Substitutions in a minibinder against an Undibacterium DUF3052 protein

The target is a DUF3052 family protein from Undibacterium, or possibly one domain of it. The site consists mostly of loops, with a small contribution from a helix.

Target sequence: MHTLLKKLNWKQQAPTVVLHADAAQLALLDIPAAHPCLLQMDALQPARFFIVFVATRQRLEQALSAILPQAEGDAILWMVYPKKSSALYAGELSRDHGWDSLRAAGWDTVRQVAFDEDWSALRFRRLGFIGQS

Starting minibinder, 70 residues: SEYAEFKEFYDKYGNYSPNFRQMFELYVAALERAAAKGEEASEQDELIIAYYAEILRTIMREVREELRRQ

Predicted complex (target, then binder):
């Protein structure tokens, strides 16, 4: 089992949604062959595990409008954005800034991990599951 | 063509391999989106097509090996 998916608390949720990953990012995730994955916003179905690569607020808002109606129950939502220290990538998002619309939709951060040298992964969870036992 | 091989497998084994059936439908959808874009299809479109094609190849190998052992 690939350690990155383990860090992301992946439990073989099917389908697994991966949006805007490049070839290197898909390779690093190393999702098992034959696992059901949805890679395009206009082909989404209800799901419980999402990984979205996003650098700008515009791209974030487009992704949220597609994924939030499909996020079932206590879905895991990873927002993966460029680190400020990255020499290769720039973006408008950080750990504490850029997430207003996601917070307004009833989600909040619960964990952050490094995706790789250039990208941070920030996990969001619906408030109702955070505040209930 | 590779599409034709996948389509033949889908027609023959789609009911026995629900995962292949699902991945083939996603592969076809990705092909249709890229075709609709024509020359404006992006590297992302090609990446998605290649991703599903590799999954389909893997499932076909696994199913063929399973059937050979029977």
């Amino acid at each position: 089992m690939h350690t990155l998916l383990k860090k992301l608390n992946w439990k073989q949720q099917a389908p697994t949604v991966v949006l805007h990953a490049d070839a290197a990012q898909l390779a690093l995730l190393d999702i098992p062959a034959a696992h059901p994955c949805l890679l395009q916003m206009d082909a989404l179905q209800p799901a419980r595990f999402f990984i979205v690569f996003v650098a700008t607020r515009q791209r974030l808002e487009q992704a949220l409008s597609a994924i939030l109606p499909q996020a079932e129950g206590d879905a895991i939502l990873w927002m993966v954005y460029p680190k400020k220290s990255s020499a290769l990538y720039a973006g408008e998002l950080s750990r504490d800034h850029g997430w207003d619309s996601l917070r307004a939709a009833g989600w909040d951060t619960v964990r952050q991990v490094a995706f790789d040298e250039d990208w941070s992964a920030l996990r969001f969870r619906r408030l109702g599951f955070i505040g209930q036992s | 063509s590779e599409y034709a091989e996948f389509k033949e497998f889908y027609d023959k084994y789609g009911n026995y391999s629900p995962n292949f059936r699902q991945m083939f439908e996603l592969y076809v959808a990705a092909l249709e989106r890229a075709a609709a874009k024509g020359e404006e299809a992006s590297e992302q479109d090609e990446l998605i097509i290649a991703y599903y094609a590799e999954i389909l190849r893997t499932i076909m190998r696994e199913v063929r090996e399973e059937l050979r052992r029977q």

All structures and outcomes here are computed, and none comes from an experiment.

The binder meets the target between Ala21 and Asp42, using its second and third helices. Each design is built on, and compared with, the best so far, called the working design.

Design 1, L26M+A30T+R33Y, is predicted to bind much more weakly. In binder helix 2, Leu26 rests on target Leu38, Ala30 grazes target Gln40, and Arg33 forms a salt bridge with target Asp42. Tyrosine cannot keep that charge pair, a plausible cost, but the variant has no reliable pose to confirm it.

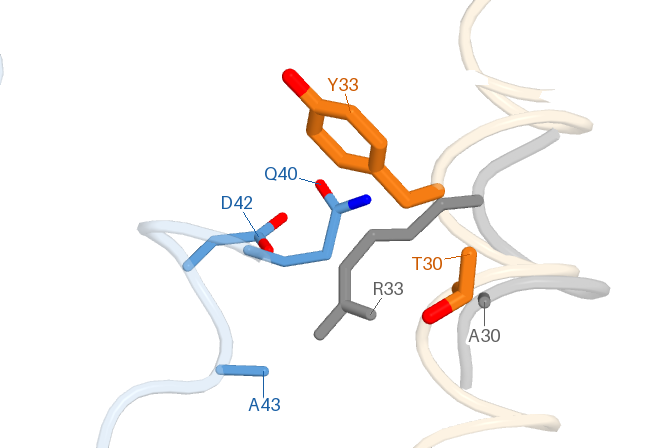
R33Y and A30T near target Gln40, Asp42 and Ala43, with old side chains gray, new ones orange and target residues blue. Only one of the repeated predictions is pictured each time, with dashes for its possible hydrogen bonds; the discussion ignores those that don't recur across predictions.

Design 2, N15D+A30L+R61E, also gives far weaker predicted binding. Binder Asn15 and Arg61 have no steady target contact. Leucine may crowd target Gln40 where alanine just reaches it, or the more negative overall charge may matter.

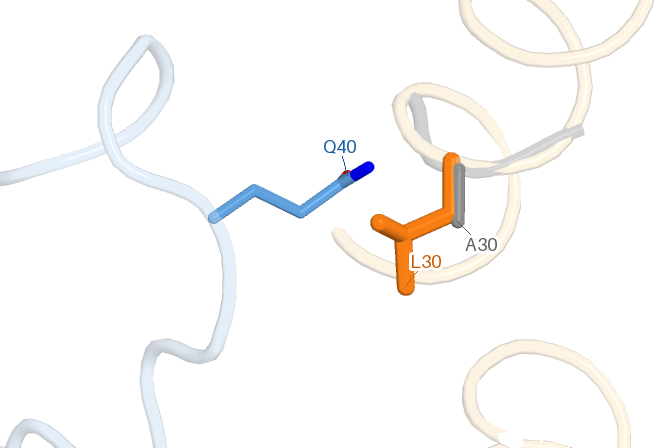
A30L beside target Gln40, overlaid on the working design's pose.

Design 3, Q22L+R33N+I48K, is predicted to bind more weakly. It alters the side chain on target Pro36 and removes the charge paired with target Asp42. It also puts lysine where binder Ile48 lies against target Leu39 and Gln40, possibly burying a charge.

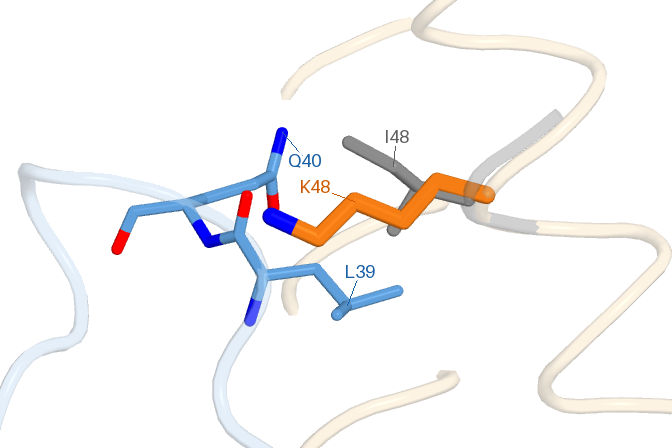
I48K with target Leu39 and Gln40, overlaid on the working design's pose.

With Q22I+A30S+Q44L, design 4 loses a great deal of predicted affinity. Binder Gln44 hydrogen-bonds to the backbone of target Ala21, which a leucine side chain cannot do. The substitutions beside target Pro36 and Gln40 may add to the loss.

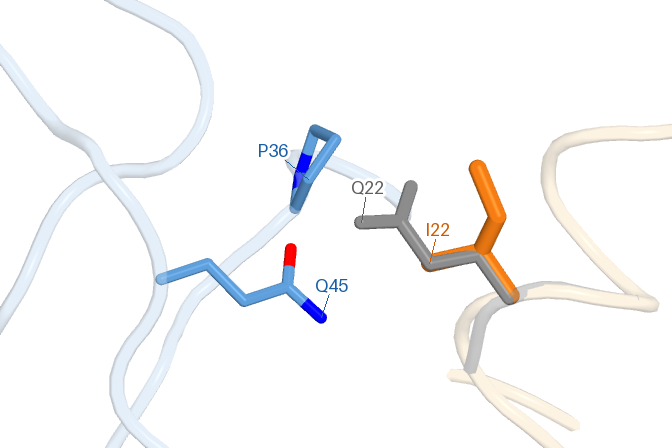
Q22I with target Pro36 and Gln45, placed in the working design's pose.

Design 5, A30T+Y51V+T58M, is expected to bind much more weakly. Binder Tyr51 spans target Leu26, Cys37 and Leu39, a hydrophobic patch that valine is probably too short to cover. Binder Thr58, on target Ala33, and Ala30 change too, so the cause is not isolated.

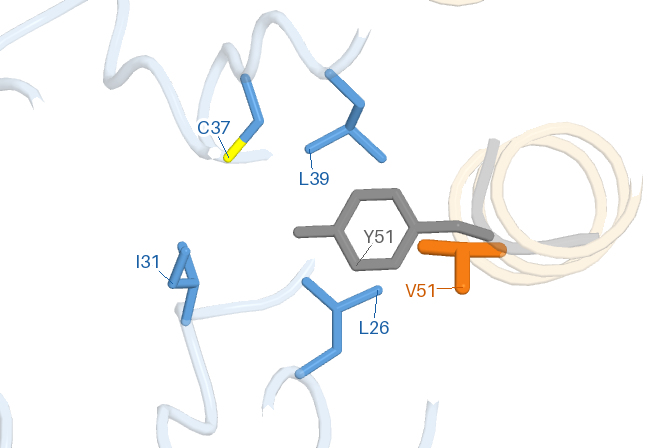
Y51V with target Leu26, Ile31, Cys37 and Leu39, placed in the working design's pose.

For design 6, N19A+M23K+E54R, predicted binding is weaker. Beforehand, binder Asn19 hydrogen-bonds to the backbone of target Ala34, binder Met23 leans on target Pro36, and binder Glu54 has no stable partner on the target. The variant's placement is too uncertain to show what replaces these contacts.

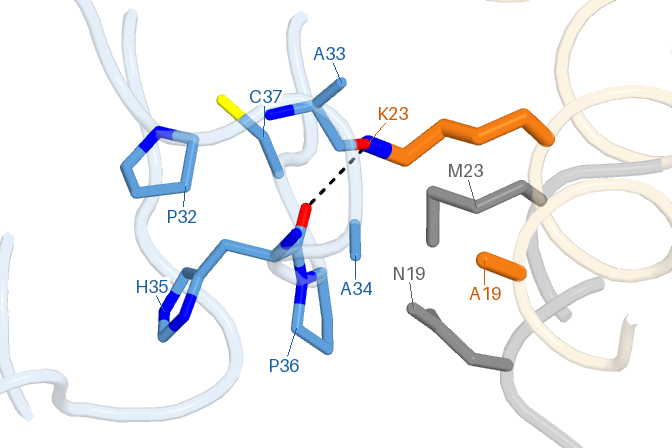
M23K and N19A along the target stretch from Pro32 to Cys37.

Design 7, N19A+M23K+I59L, is predicted to bind more tightly. Binder Ala19 trades the hydrogen bond for simple packing against target Ala34. Binder Lys23 replaces methionine's contact on target Pro36 with hydrogen bonds to the backbone of target Ala33 and His35; loop carbonyls are natural partners for its amino group. Binder Leu59 touches target Ala33 as well as Ala34, while binder Leu47 loses contact with target Leu26.

Since design 6 shares N19A+M23K, the difference lies in adding I59L, keeping binder Glu54, or both. All three substitutions carry forward in the new working design.

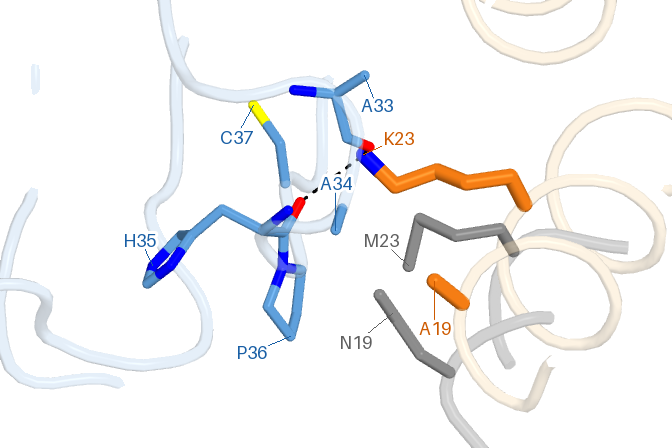
M23K and N19A with target Ala33, Ala34, His35, Pro36 and Cys37.

Design 8, L26K+L59Y, is predicted to bind far more weakly. Lysine brings a charge to the hydrophobic contact with target Leu38, and tyrosine puts a broad ring where leucine fits against target Ala33 and Ala34. Either could disturb the interface.

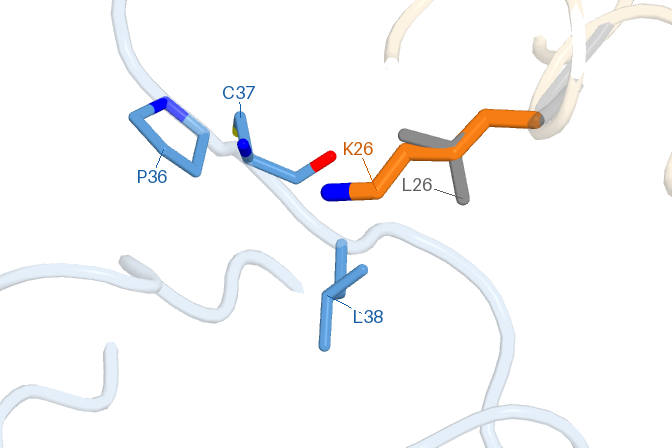
L26K near target Pro36, Cys37 and Leu38, overlaid on the working design's pose.

In design 9, L47Y+I55Y, modelled affinity falls sharply. Binder Leu47 sits against target Asp22 and Ala23, and binder Ile55 against target Ala33. Rigid aromatic rings at these places may keep helix 3 from settling onto the target.

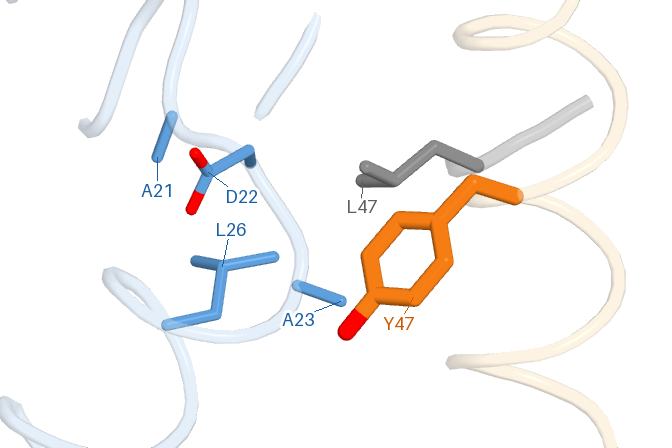
L47Y beside target Ala21, Asp22, Ala23 and Leu26.

Design 10, K23L+I48M, is computed to bind much more weakly. Leucine cannot supply lysine's hydrogen bonds to the backbone of target Ala33 and His35, which suggests that they matter. Methionine may also fit target Leu39 and Gln40 less well than isoleucine.

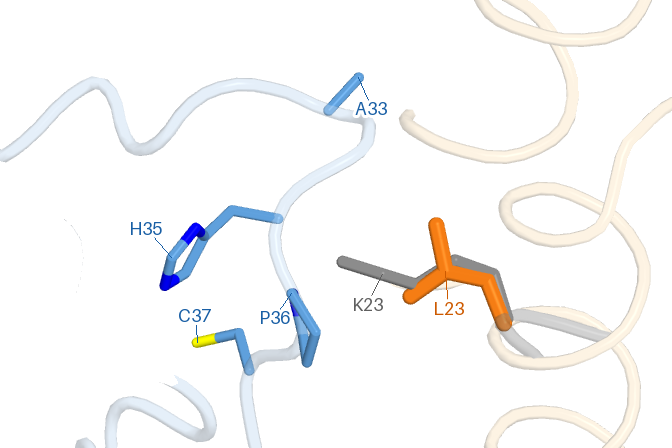
K23L with target Ala33, His35, Pro36 and Cys37, set into the working design's pose.

Design 11, L47A+L59A, brings a large drop in predicted affinity. Shortening both leucines probably removes packing toward either end of helix 3, against target Asp22 and Ala23 at one and target Ala33 and Ala34 at the other.

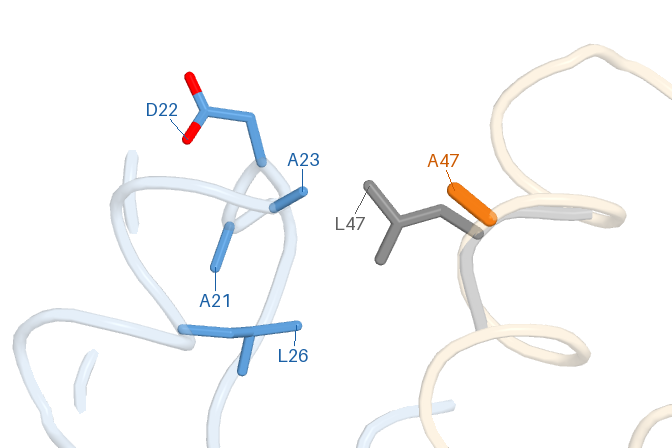
L47A with target Ala21, Asp22, Ala23 and Leu26, set into the working design's pose.

Design 12, Q44W+L47Y+I48Y, is predicted to bind far more weakly. It replaces the glutamine bonded to target Ala21 and the aliphatic side chains on target Asp22, Ala23, Leu39 and Gln40. The clustered rings may be too bulky, though no dependable pose emerges to show a clash.

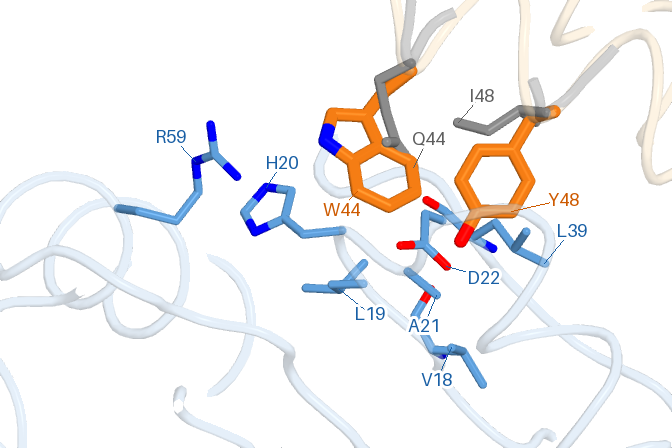
Q44W and I48Y near target Val18 through Asp22, Leu39 and Arg59, overlaid on the working design's pose.

With R33E+L47R, design 13 is expected to bind much more weakly. Glutamate turns the salt bridge with target Asp42 into a likely repulsion. Arginine at binder position 47 could in principle pair with target Asp22, but it displaces the leucine packed there, and any benefit fails to rescue the combination.

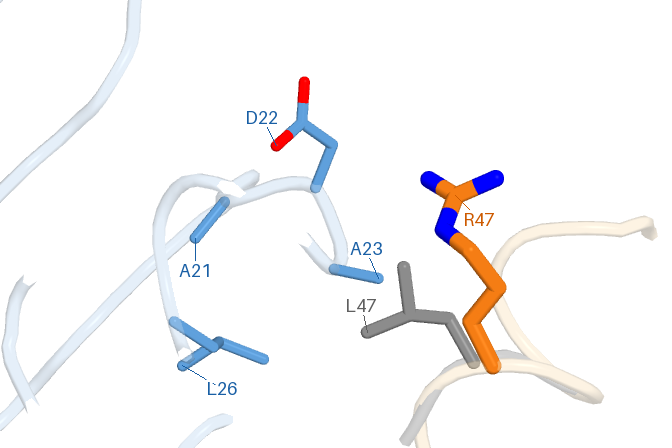
L47R near target Ala21, Asp22, Ala23 and Leu26, placed in the working design's pose.

Design 14, Q44N+I55Y+T58V, weakens predicted binding greatly. The shorter asparagine may not reach the backbone of target Ala21, and the other substitutions both alter packing on target Ala33. Binder Tyr55 also appears in design 9, but neither design tests it alone.

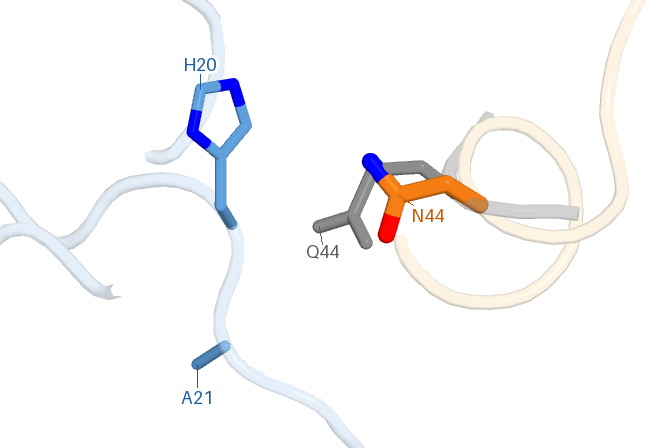
Q44N beside target His20 and Ala21, overlaid on the working design's pose.

Design 15, L26M+A30S+Y51V, is predicted to bind much more weakly. As in design 5, the ring covering target Leu26 and Leu39 is gone, so lost hydrophobic contact is a reasonable inference. The substitutions facing target Leu38 and Gln40 may contribute.

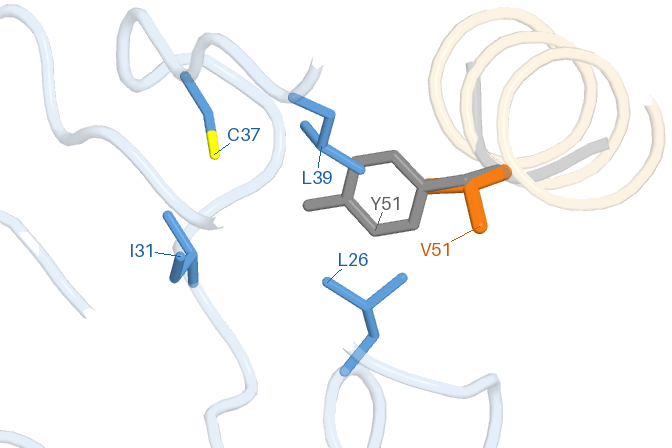
Y51V among target Leu26, Ile31, Cys37 and Leu39, set into the working design's pose.

For design 16, L26R+R33K+I48R, computed binding is far weaker. Lysine keeps a positive charge near target Asp42, though with less reach. The likelier cost is the arginines, which replace hydrophobic partners of target Leu38 and Leu39.

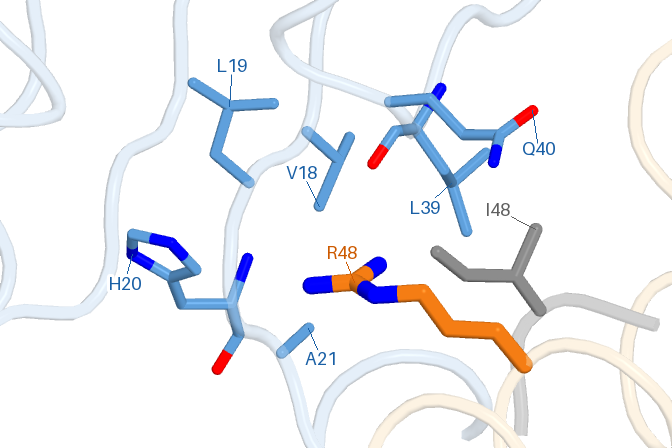
I48R near target Val18 through Ala21, Leu39 and Gln40, overlaid on the working design's pose.

Design 17, A34R+I55R, is predicted to bind much more tightly. Binder Arg55 keeps isoleucine's contact with target Ala33 and adds a hydrogen bond to the backbone of target Ile31. Its flexible stem can pack while its tip donates to a carbonyl, a fit that tyrosine may be too rigid to achieve. Binder position 34 has no steady target contact before or after, so the contacts point to I55R, although a role for A34R cannot be excluded. Both substitutions are kept.

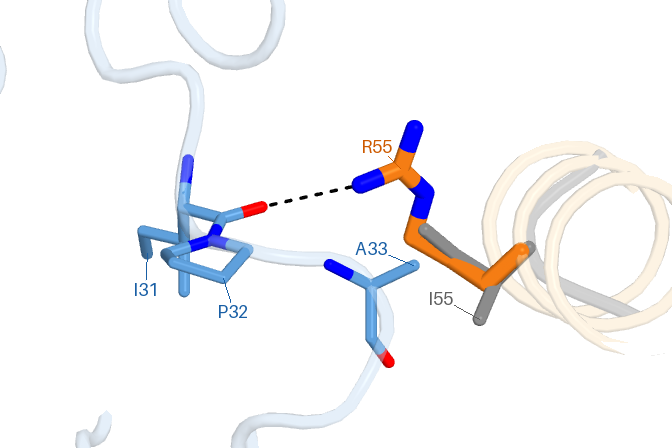
I55R with target Ile31, Pro32 and Ala33.

Design 17 is the best overall, carrying N19A+M23K+A34R+I55R+I59L. Its interface is modelled with confidence, and it is predicted to bind far more tightly than the start.

Final sequence: SEYAEFKEFYDKYGNYSPAFRQKFELYVAALERRAAKGEEASEQDELIIAYYAERLRTLMREVREELRRQ

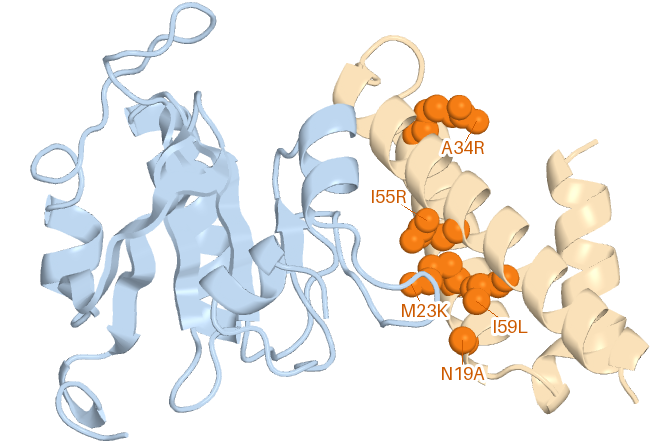
The final complex, with the target pale blue, the binder pale orange and side chains that differ from the start as orange spheres.

The predictions favor a binder that hydrogen-bonds to the backbone of the target's loops. Binder Lys23 does so at target Ala33 and His35, binder Arg55 at target Ile31, binder Gln44 at target Ala21, and binder Tyr52 at target Cys37 and Leu39. Binder Arg33 adds a salt bridge to target Asp42.

Around these polar contacts, the favored binder has medium aliphatic side chains at Leu26, Leu47, Ile48 and Leu59, and the ring of Tyr51 over target Leu26 and Leu39. Because the substitutions come in groups, rules for single positions remain inferences. Taken together, the predictions argue against charges at binder positions 26, 47 and 48, aromatic rings at 44, 47, 48, 55 and 59, shortened side chains at 44, 47, 51 and 59, and loss of the arginine at 33.